Student: What is the starting design, and how does it sit on its target?

Tutor: It is a helical minibinder of 68 residues, set against a winged helix-turn-helix transcriptional regulator from Pseudomonadota. Nothing here is measured: the structures are predicted, and each effect reflects a computed assessment of the interface.

Student: For reference, the target sequence is MQQNWCGSSESELAAYRQTVCQALRMLEGKWKIVIIFRLMEAGQPVRFSELARQIDGISQKMLIQQLKSLEQDGLLQRTVYPQVPPRVEYALSEWGWDLSDAVKALIVWEERRPPSV

The starting binder is SPEEEQEKIMEEYKERLEEMKKELEEEGVPEEKRKRLLSPARQFLYLVEFLRGKFEEYKKEVMEEALQ

Predicted complex (target, then binder):
Amino acid sequence: MQQNWCGSSESELAAYRQTVCQALRMLEGKWKIVIIFRLMEAGQPVRFSELARQIDGISQKMLIQQLKSLEQDGLLQRTVYPQVPPRVEYALSEWGWDLSDAVKALIVWEERRPPSV
Amino acid sequence: SPEEEQEKIMEEYKERLEEMKKELEEEGVPEEKRKRLLSPARQFLYLVEFLRGKFEEYKKEVMEEALQ
């Protein structure tokens, strides 16, 4: 096994790239990050109907699909209140909230964008 | 009600944000740097950290950045 300047093997170097790629895939598309931001801004559980109203241009079918994917990845939690009709609310999980640290780093990085010519 | 609670939370946040804006001016931070530190993207971060219960901790970091 050959060490490089970080003390990592080639297989370990490939693993960190896969980690980053996996994180980015969880947020891919135009809707997932928008949904996360709306939940961050709310700071409390949000009804499905309210999310649908807040996110311009998203269909109910698409919103359902996106919310299911985010829930499956552990970024948000879904709560169903037994009433008629049932009330469904969504909130970021603890791990979903921790994504704010990554968002902070991205904003600082974007602030350093060179002027365009 | 949840709506009344949300309004109180947002009012408290706005007060803390205004206090931070005044503090930046009182410390003599240049206008162009204050504009960046108070950009819409930065204000989103302040709101998120406030909702996480971390506003004062994050404000210390912002003030340190402002005075570099």

Tutor: The binder's third helix makes most of the contacts. Its Phe44, Leu45 and Val48 lie against a largely nonpolar target surface that includes Phe37, Met40, Trp97 and Ile107. On one side, binder Arg36 and Arg42 pair with target Glu111; on the other, binder Arg52 pairs with target Asp98 and Asp101.

Student: The first step is Arg52Gly/Tyr58His. Besides those salt bridges, Arg52 rests on target Trp97 and hydrogen-bonds to Ser100, while Tyr58 leans on target Lys104. What happens?

Tutor: Computed binding goes down, and no reliable pose emerges. Glycine gives up all of arginine's side-chain contacts and tends to loosen a helix, though either mutation could contribute.

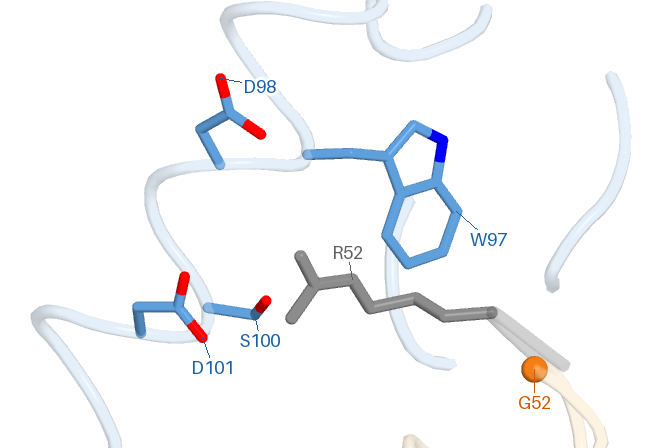
Arg52Gly beside target Trp97, Asp98, Ser100 and Asp101, with the old side chain gray, the new one orange and target residues blue. These views use one predicted model apiece and draw its polar contacts as dashes; some don't hold up in repeat predictions, and the text doesn't count them.

Student: What about Ala41Leu/Glu61Ala? Ala41 sits against target Ile107, and Glu61 grazes target Lys104.

Tutor: The calculation disfavors the pair and cannot place the binder with confidence. Leucine may crowd a spot where alanine fits, or the lost negative charge may matter.

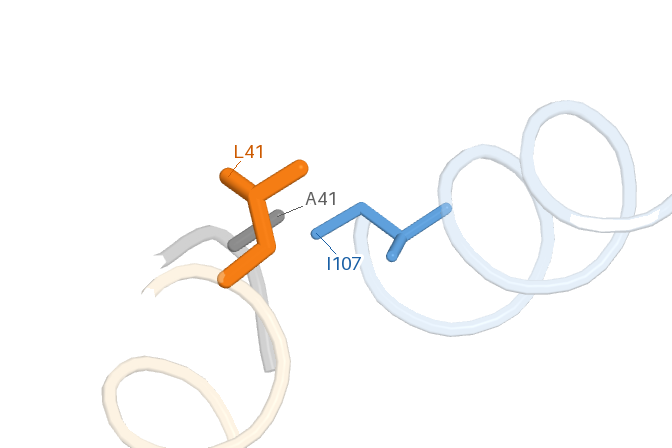
Ala41Leu beside target Ile107.

Student: Gln6Thr changes a first-helix residue that only brushes target Ala42 and Gln44.

Tutor: It is predicted to be tolerated, with no real gain. Threonine still brushes target Gln44, and binder Glu49 picks up a hydrogen bond to target Ser100. One faint contact replaces another, and the starting design remains the current lead.

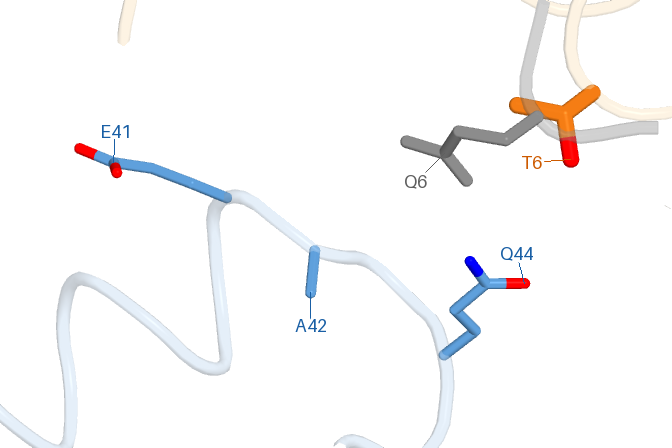
Gln6Thr near target Glu41, Ala42 and Gln44.

Student: Next is Arg36Lys/Phe44Tyr. Arg36 lies along target Glu111 in a salt bridge, and Phe44 nestles against target Phe37, Met40 and Glu41.

Tutor: This is expected to be a weaker binder, with no dependable pose. Both swaps look conservative, but lysine offers fewer hydrogen bonds than arginine, and tyrosine brings a hydroxyl to a mostly greasy patch. Either could be responsible.

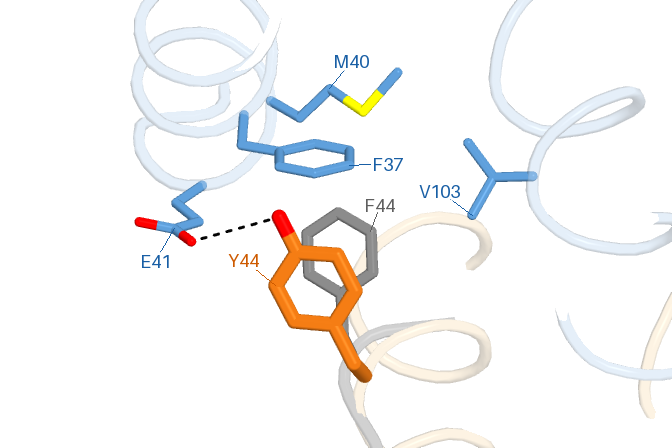
Phe44Tyr among target Phe37, Met40, Glu41 and Val103.

Student: Glu25Lys reverses a charge in the first helix, at a residue with no lasting target contact.

Tutor: Computed binding is essentially unchanged. Lysine doesn't engage the target either, so this position seems too remote to matter.

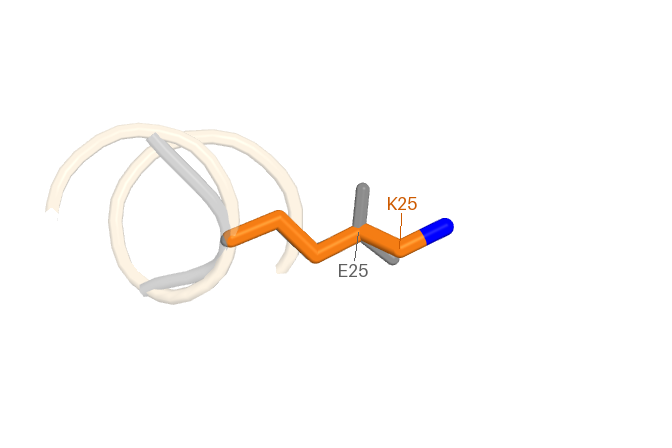
Glu25Lys, with no target residue near enough to draw.

Student: And Arg36Gln/Phe44Leu? That again alters the partner of target Glu111 and the ring against target Phe37 and Met40.

Tutor: It is inferior by the score, and its placement is uncertain. Glutamine lacks the charge, and leucine lacks the broad ring. I infer that at least one of the original side chains helps seat the binder.

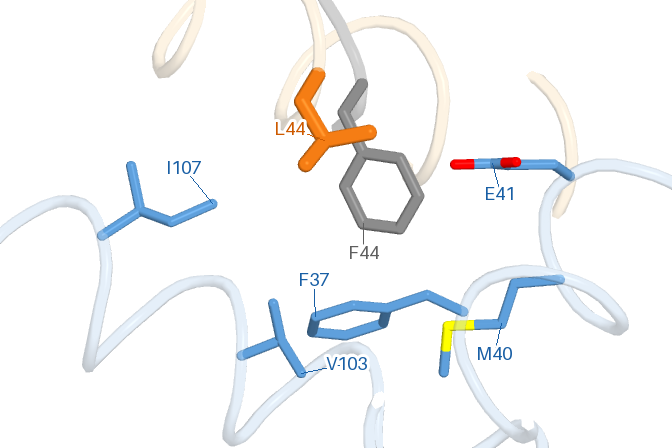
Phe44Leu, overlaid on the earlier design's pose, with target Phe37, Met40, Glu41, Val103 and Ile107.

Student: Tyr58Gln replaces the fourth-helix ring that leans on target Lys104.

Tutor: The calculation finds little difference. Glutamine only skims that lysine, binder Leu45 gains contact with target Val103, and binder Arg36 loses its salt bridge. The ring appears dispensable here, which points suspicion for the first step toward Arg52Gly, although histidine at 58 is untested alone.

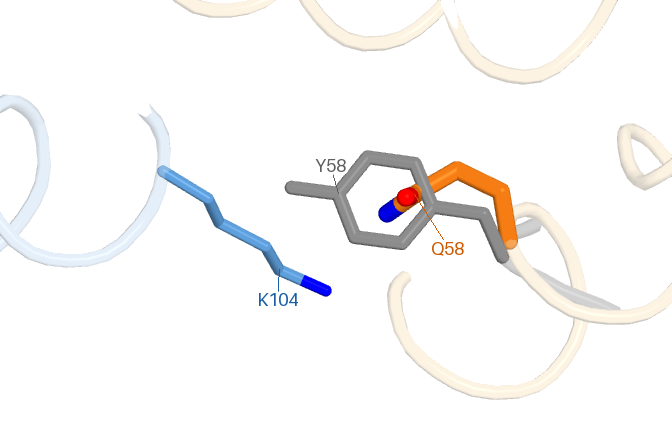
Tyr58Gln beside target Lys104.

Student: Then comes Arg42Met/Arg52Lys. Arg42 pairs with target Glu111, and Arg52 with target Asp98 and Asp101.

Tutor: The combination is predicted to be damaging, leaving no trustworthy pose. Methionine cannot form a salt bridge, and lysine may not span several partners as arginine's flat, branched tip does. Their effects can't be separated.

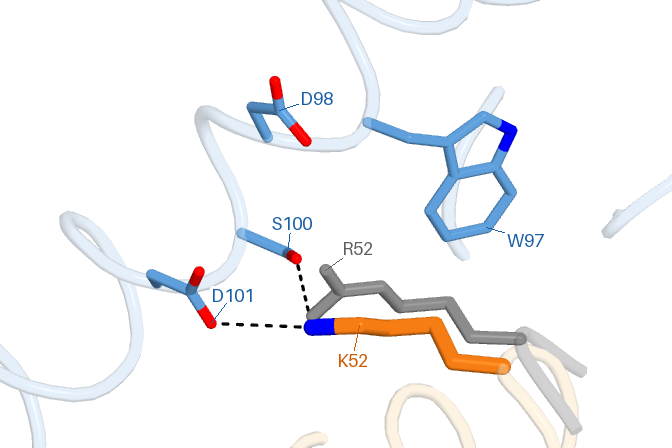
Arg52Lys with target Trp97, Asp98, Ser100 and Asp101.

Student: How about Ala41Ser/Glu49Tyr? Ala41 touches target Ile107, and Glu49 sits close to target Asp101, another negative charge.

Tutor: Computed binding goes up sharply, and this becomes the current lead. Serine keeps the contact with target Ile107. Tyrosine hydrogen-bonds to target Asp101 and lays its ring against Lys104, so a likely repulsion gives way to two useful contacts. That makes position 49 the more plausible source of the gain, though the mutations arrive together.

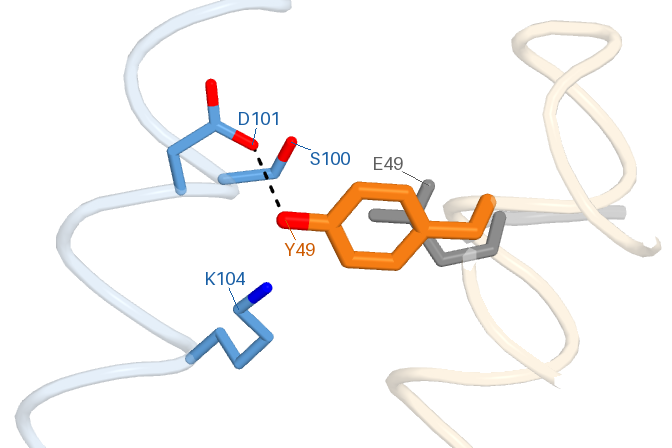
Glu49Tyr with target Ser100, Asp101 and Lys104.

Student: On that background comes Leu51Asn. In the current lead, Leu51 makes only glancing contact with target Met40, Glu41, Gly43 and Trp97.

Tutor: It is favored by the calculation and joins the current lead. Asparagine hydrogen-bonds to the backbone of target Met40 and Glu41 and settles against Gly43 and Trp97, while binder Leu47 now rests on target Glu41. A target helix ends here, and its exposed backbone probably suits a short amide better than a hydrocarbon.

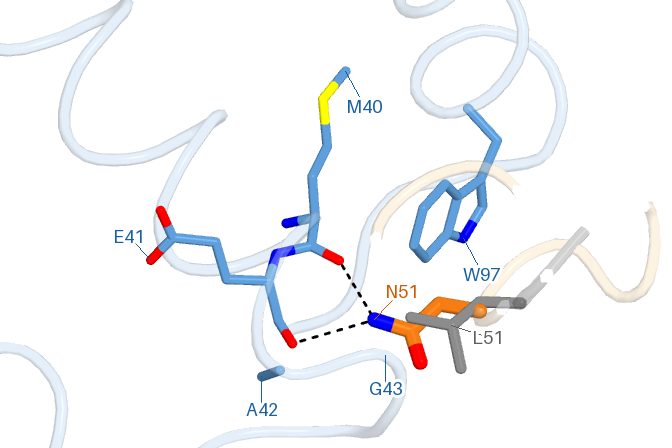
Leu51Asn with target Met40, Glu41, Ala42, Gly43 and Trp97.

Student: Now Ser39Glu/Glu61Ser. Ser39, in a binder loop, grazes target Glu111, and Glu61 now has a salt bridge to target Lys104.

Tutor: This is expected to be a much weaker binder. Neither new residue holds a target contact, and binder Arg36 lets go of target Glu111, while binder Glu65 also ends up away from it. An added acid near Glu111 may unsettle that edge, and the missing bridge to Lys104 could add to the cost.

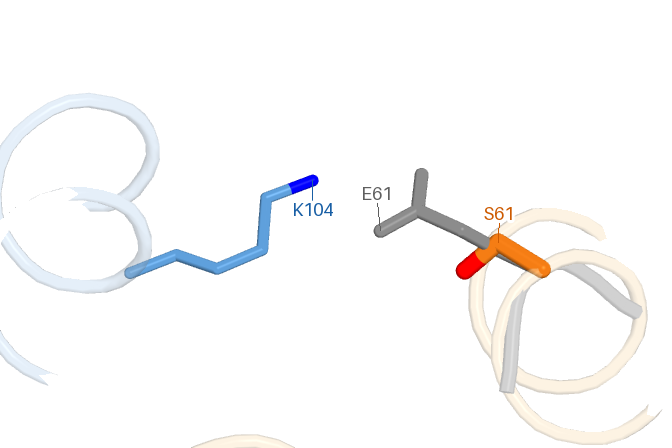
Glu61Ser beside target Lys104.

Student: Pro2Ser is near the binder's amino terminus, where proline has no consistent contact with the target.

Tutor: Computed binding holds about level, so it isn't carried forward. The serine residue makes a backbone hydrogen bond to target Gln44, but a bond at a potentially mobile chain end may be worth little.

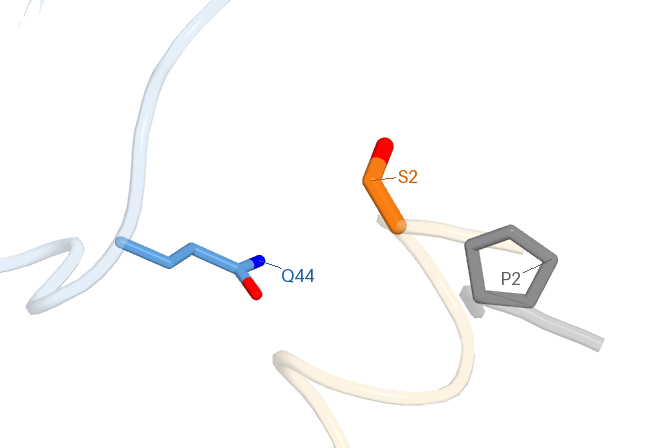
Pro2Ser beside target Gln44.

Student: What of Asn51Lys, replacing the amide that bonds to the backbone of target Met40 and Glu41?

Tutor: The calculation disfavors it. Lysine still touches target Gly43 and Trp97, but it rests on Ala42 and bonds to that residue's backbone instead. Asparagine's advantage over both leucine and lysine probably comes from having the right reach for its two backbone partners.

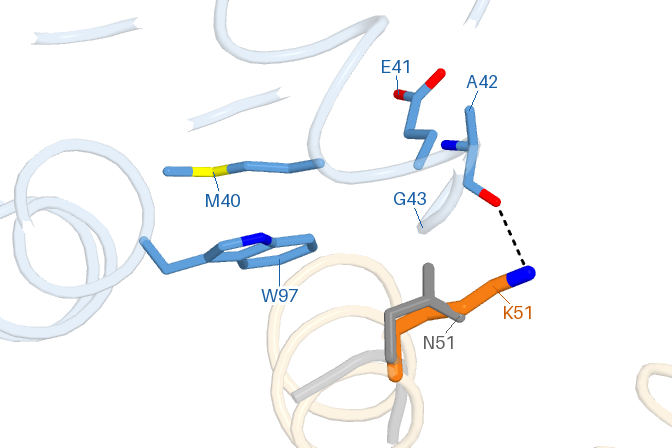
Asn51Lys with target Met40, Glu41, Ala42, Gly43 and Trp97.

Student: Gln6Met/Glu61Met changes two polar contacts: Gln6 now hydrogen-bonds to target Gln44, and Glu61 pairs with target Lys104.

Tutor: Computed binding falls. Met6 lies against target Gln44, and Met61 hardly reaches target Lys104. Both polar interactions are gone, and loose nonpolar contact apparently doesn't compensate, though I can't apportion the loss.

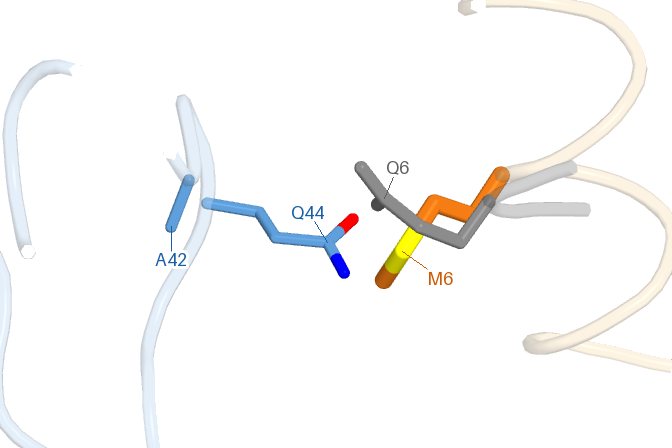
Gln6Met near target Ala42 and Gln44.

Student: Tyr49Arg puts a positive charge where tyrosine bonds to target Asp101 and lies on Lys104.

Tutor: It is far inferior by the score. Arginine does form a salt bridge with target Asp101, but it also sits near the positive Lys104. Binder Arg52 gains a bridge to target Glu94, yet binder Arg36 loses its bridge to Glu111, Arg42 its packing there, and Asn51 its contact with target Trp97. With opposite target charges side by side, either glutamate or arginine at 49 probably repels one, whereas neutral tyrosine can engage both.

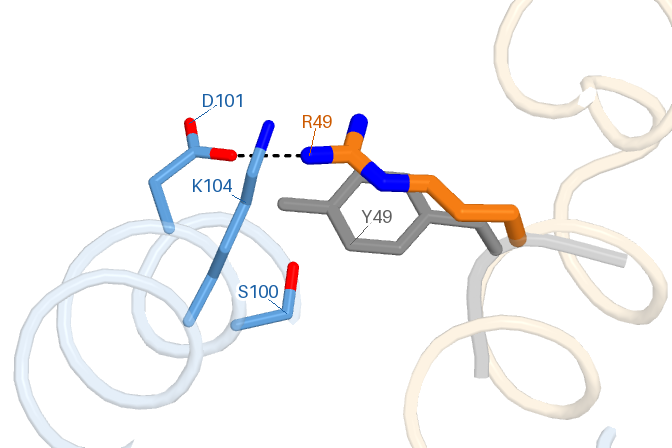
Tyr49Arg with target Ser100, Asp101 and Lys104.

Student: And Gln6His/Ser41Tyr? Gln6 has its bond to target Gln44, and Ser41 is tucked against target Ile107.

Tutor: The pair is predicted to be damaging. Histidine only skims target Ala42 and Gln44, and tyrosine, despite its size, scarcely touches target Ile107. As with the earlier leucine, position 41 may lack room for bulk, but both cases involve a second mutation.

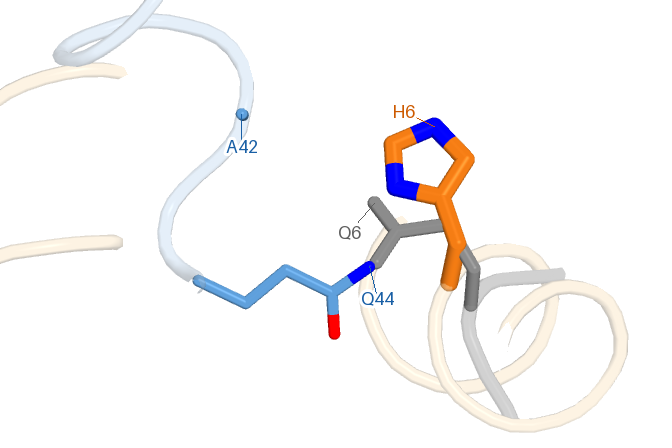
Gln6His near target Ala42 and Gln44.

Student: Arg36Gln now appears alone, at the residue that lies along target Glu111 and forms a salt bridge with it.

Tutor: The variant is expected to bind more weakly. Glutamine hydrogen-bonds to target Glu111, but a neutral bond seems a poor substitute for arginine's charge and packing. This time the cost can be assigned to position 36.

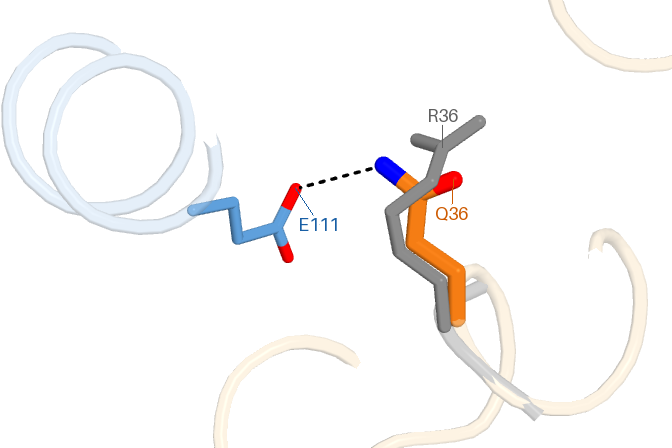
Arg36Gln beside target Glu111.

Student: What about Arg52His? The arginine contacts target Trp97, Asp98, Ser100 and Asp101.

Tutor: Computed binding drops. Histidine keeps the contact with target Trp97 but loses both salt bridges and the hydrogen bond. New packing of binder Leu45 on target Val103 and binder Tyr49 on target Ser100 doesn't make up for it. This position seems to need arginine's long, charged, branched side chain, which also fits the glycine and lysine results.

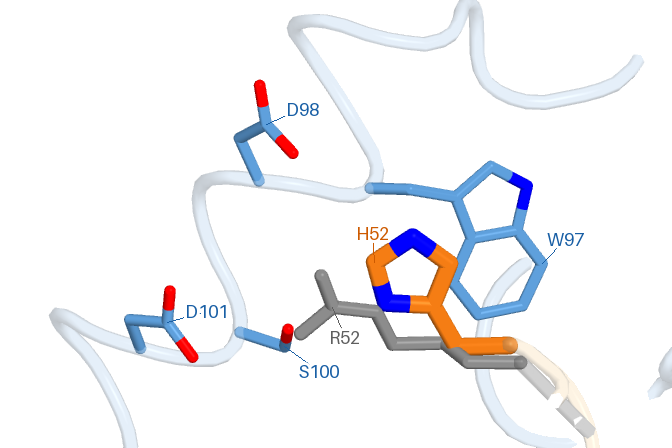
Arg52His with target Trp97, Asp98, Ser100 and Asp101.

Student: Which design comes out best overall?

Tutor: The one carrying Ala41Ser/Glu49Tyr/Leu51Asn. It has a confidently modelled interface and is predicted to be a much stronger binder than the start. Its sequence is SPEEEQEKIMEEYKERLEEMKKELEEEGVPEEKRKRLLSPSRQFLYLVYFNRGKFEEYKKEVMEEALQ

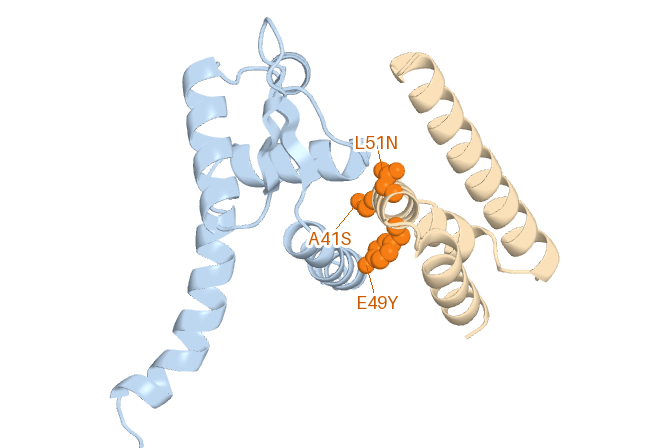
The whole final complex, with the target pale blue, the binder pale orange, and side chains that differ from the start as orange spheres.

Student: So what does this target want from a binder?

Tutor: The predictions favor a nonpolar center with closely matched polar residues around it. Binder Phe44, Leu45 and Val48 cover target Phe37, Met40 and Ile107, although none is tested alone. Neutral tyrosine at binder position 49 serves both target Asp101 and Lys104, and asparagine at 51 meets the backbone of target Met40 and Glu41.

Arginine is favored at binder position 52, facing target Asp98 and Asp101, and at 36, facing target Glu111. On evidence from paired mutations only, the predictions also favor keeping binder Arg42, a small residue at 41, and Glu61 opposite target Lys104.

They argue against a charge at binder position 49, lysine at 51 and shorter replacements for the interface arginines, and more tentatively against an acid at 39. The single mutations tried at binder positions 2, 6, 25 and 58 make little computed difference.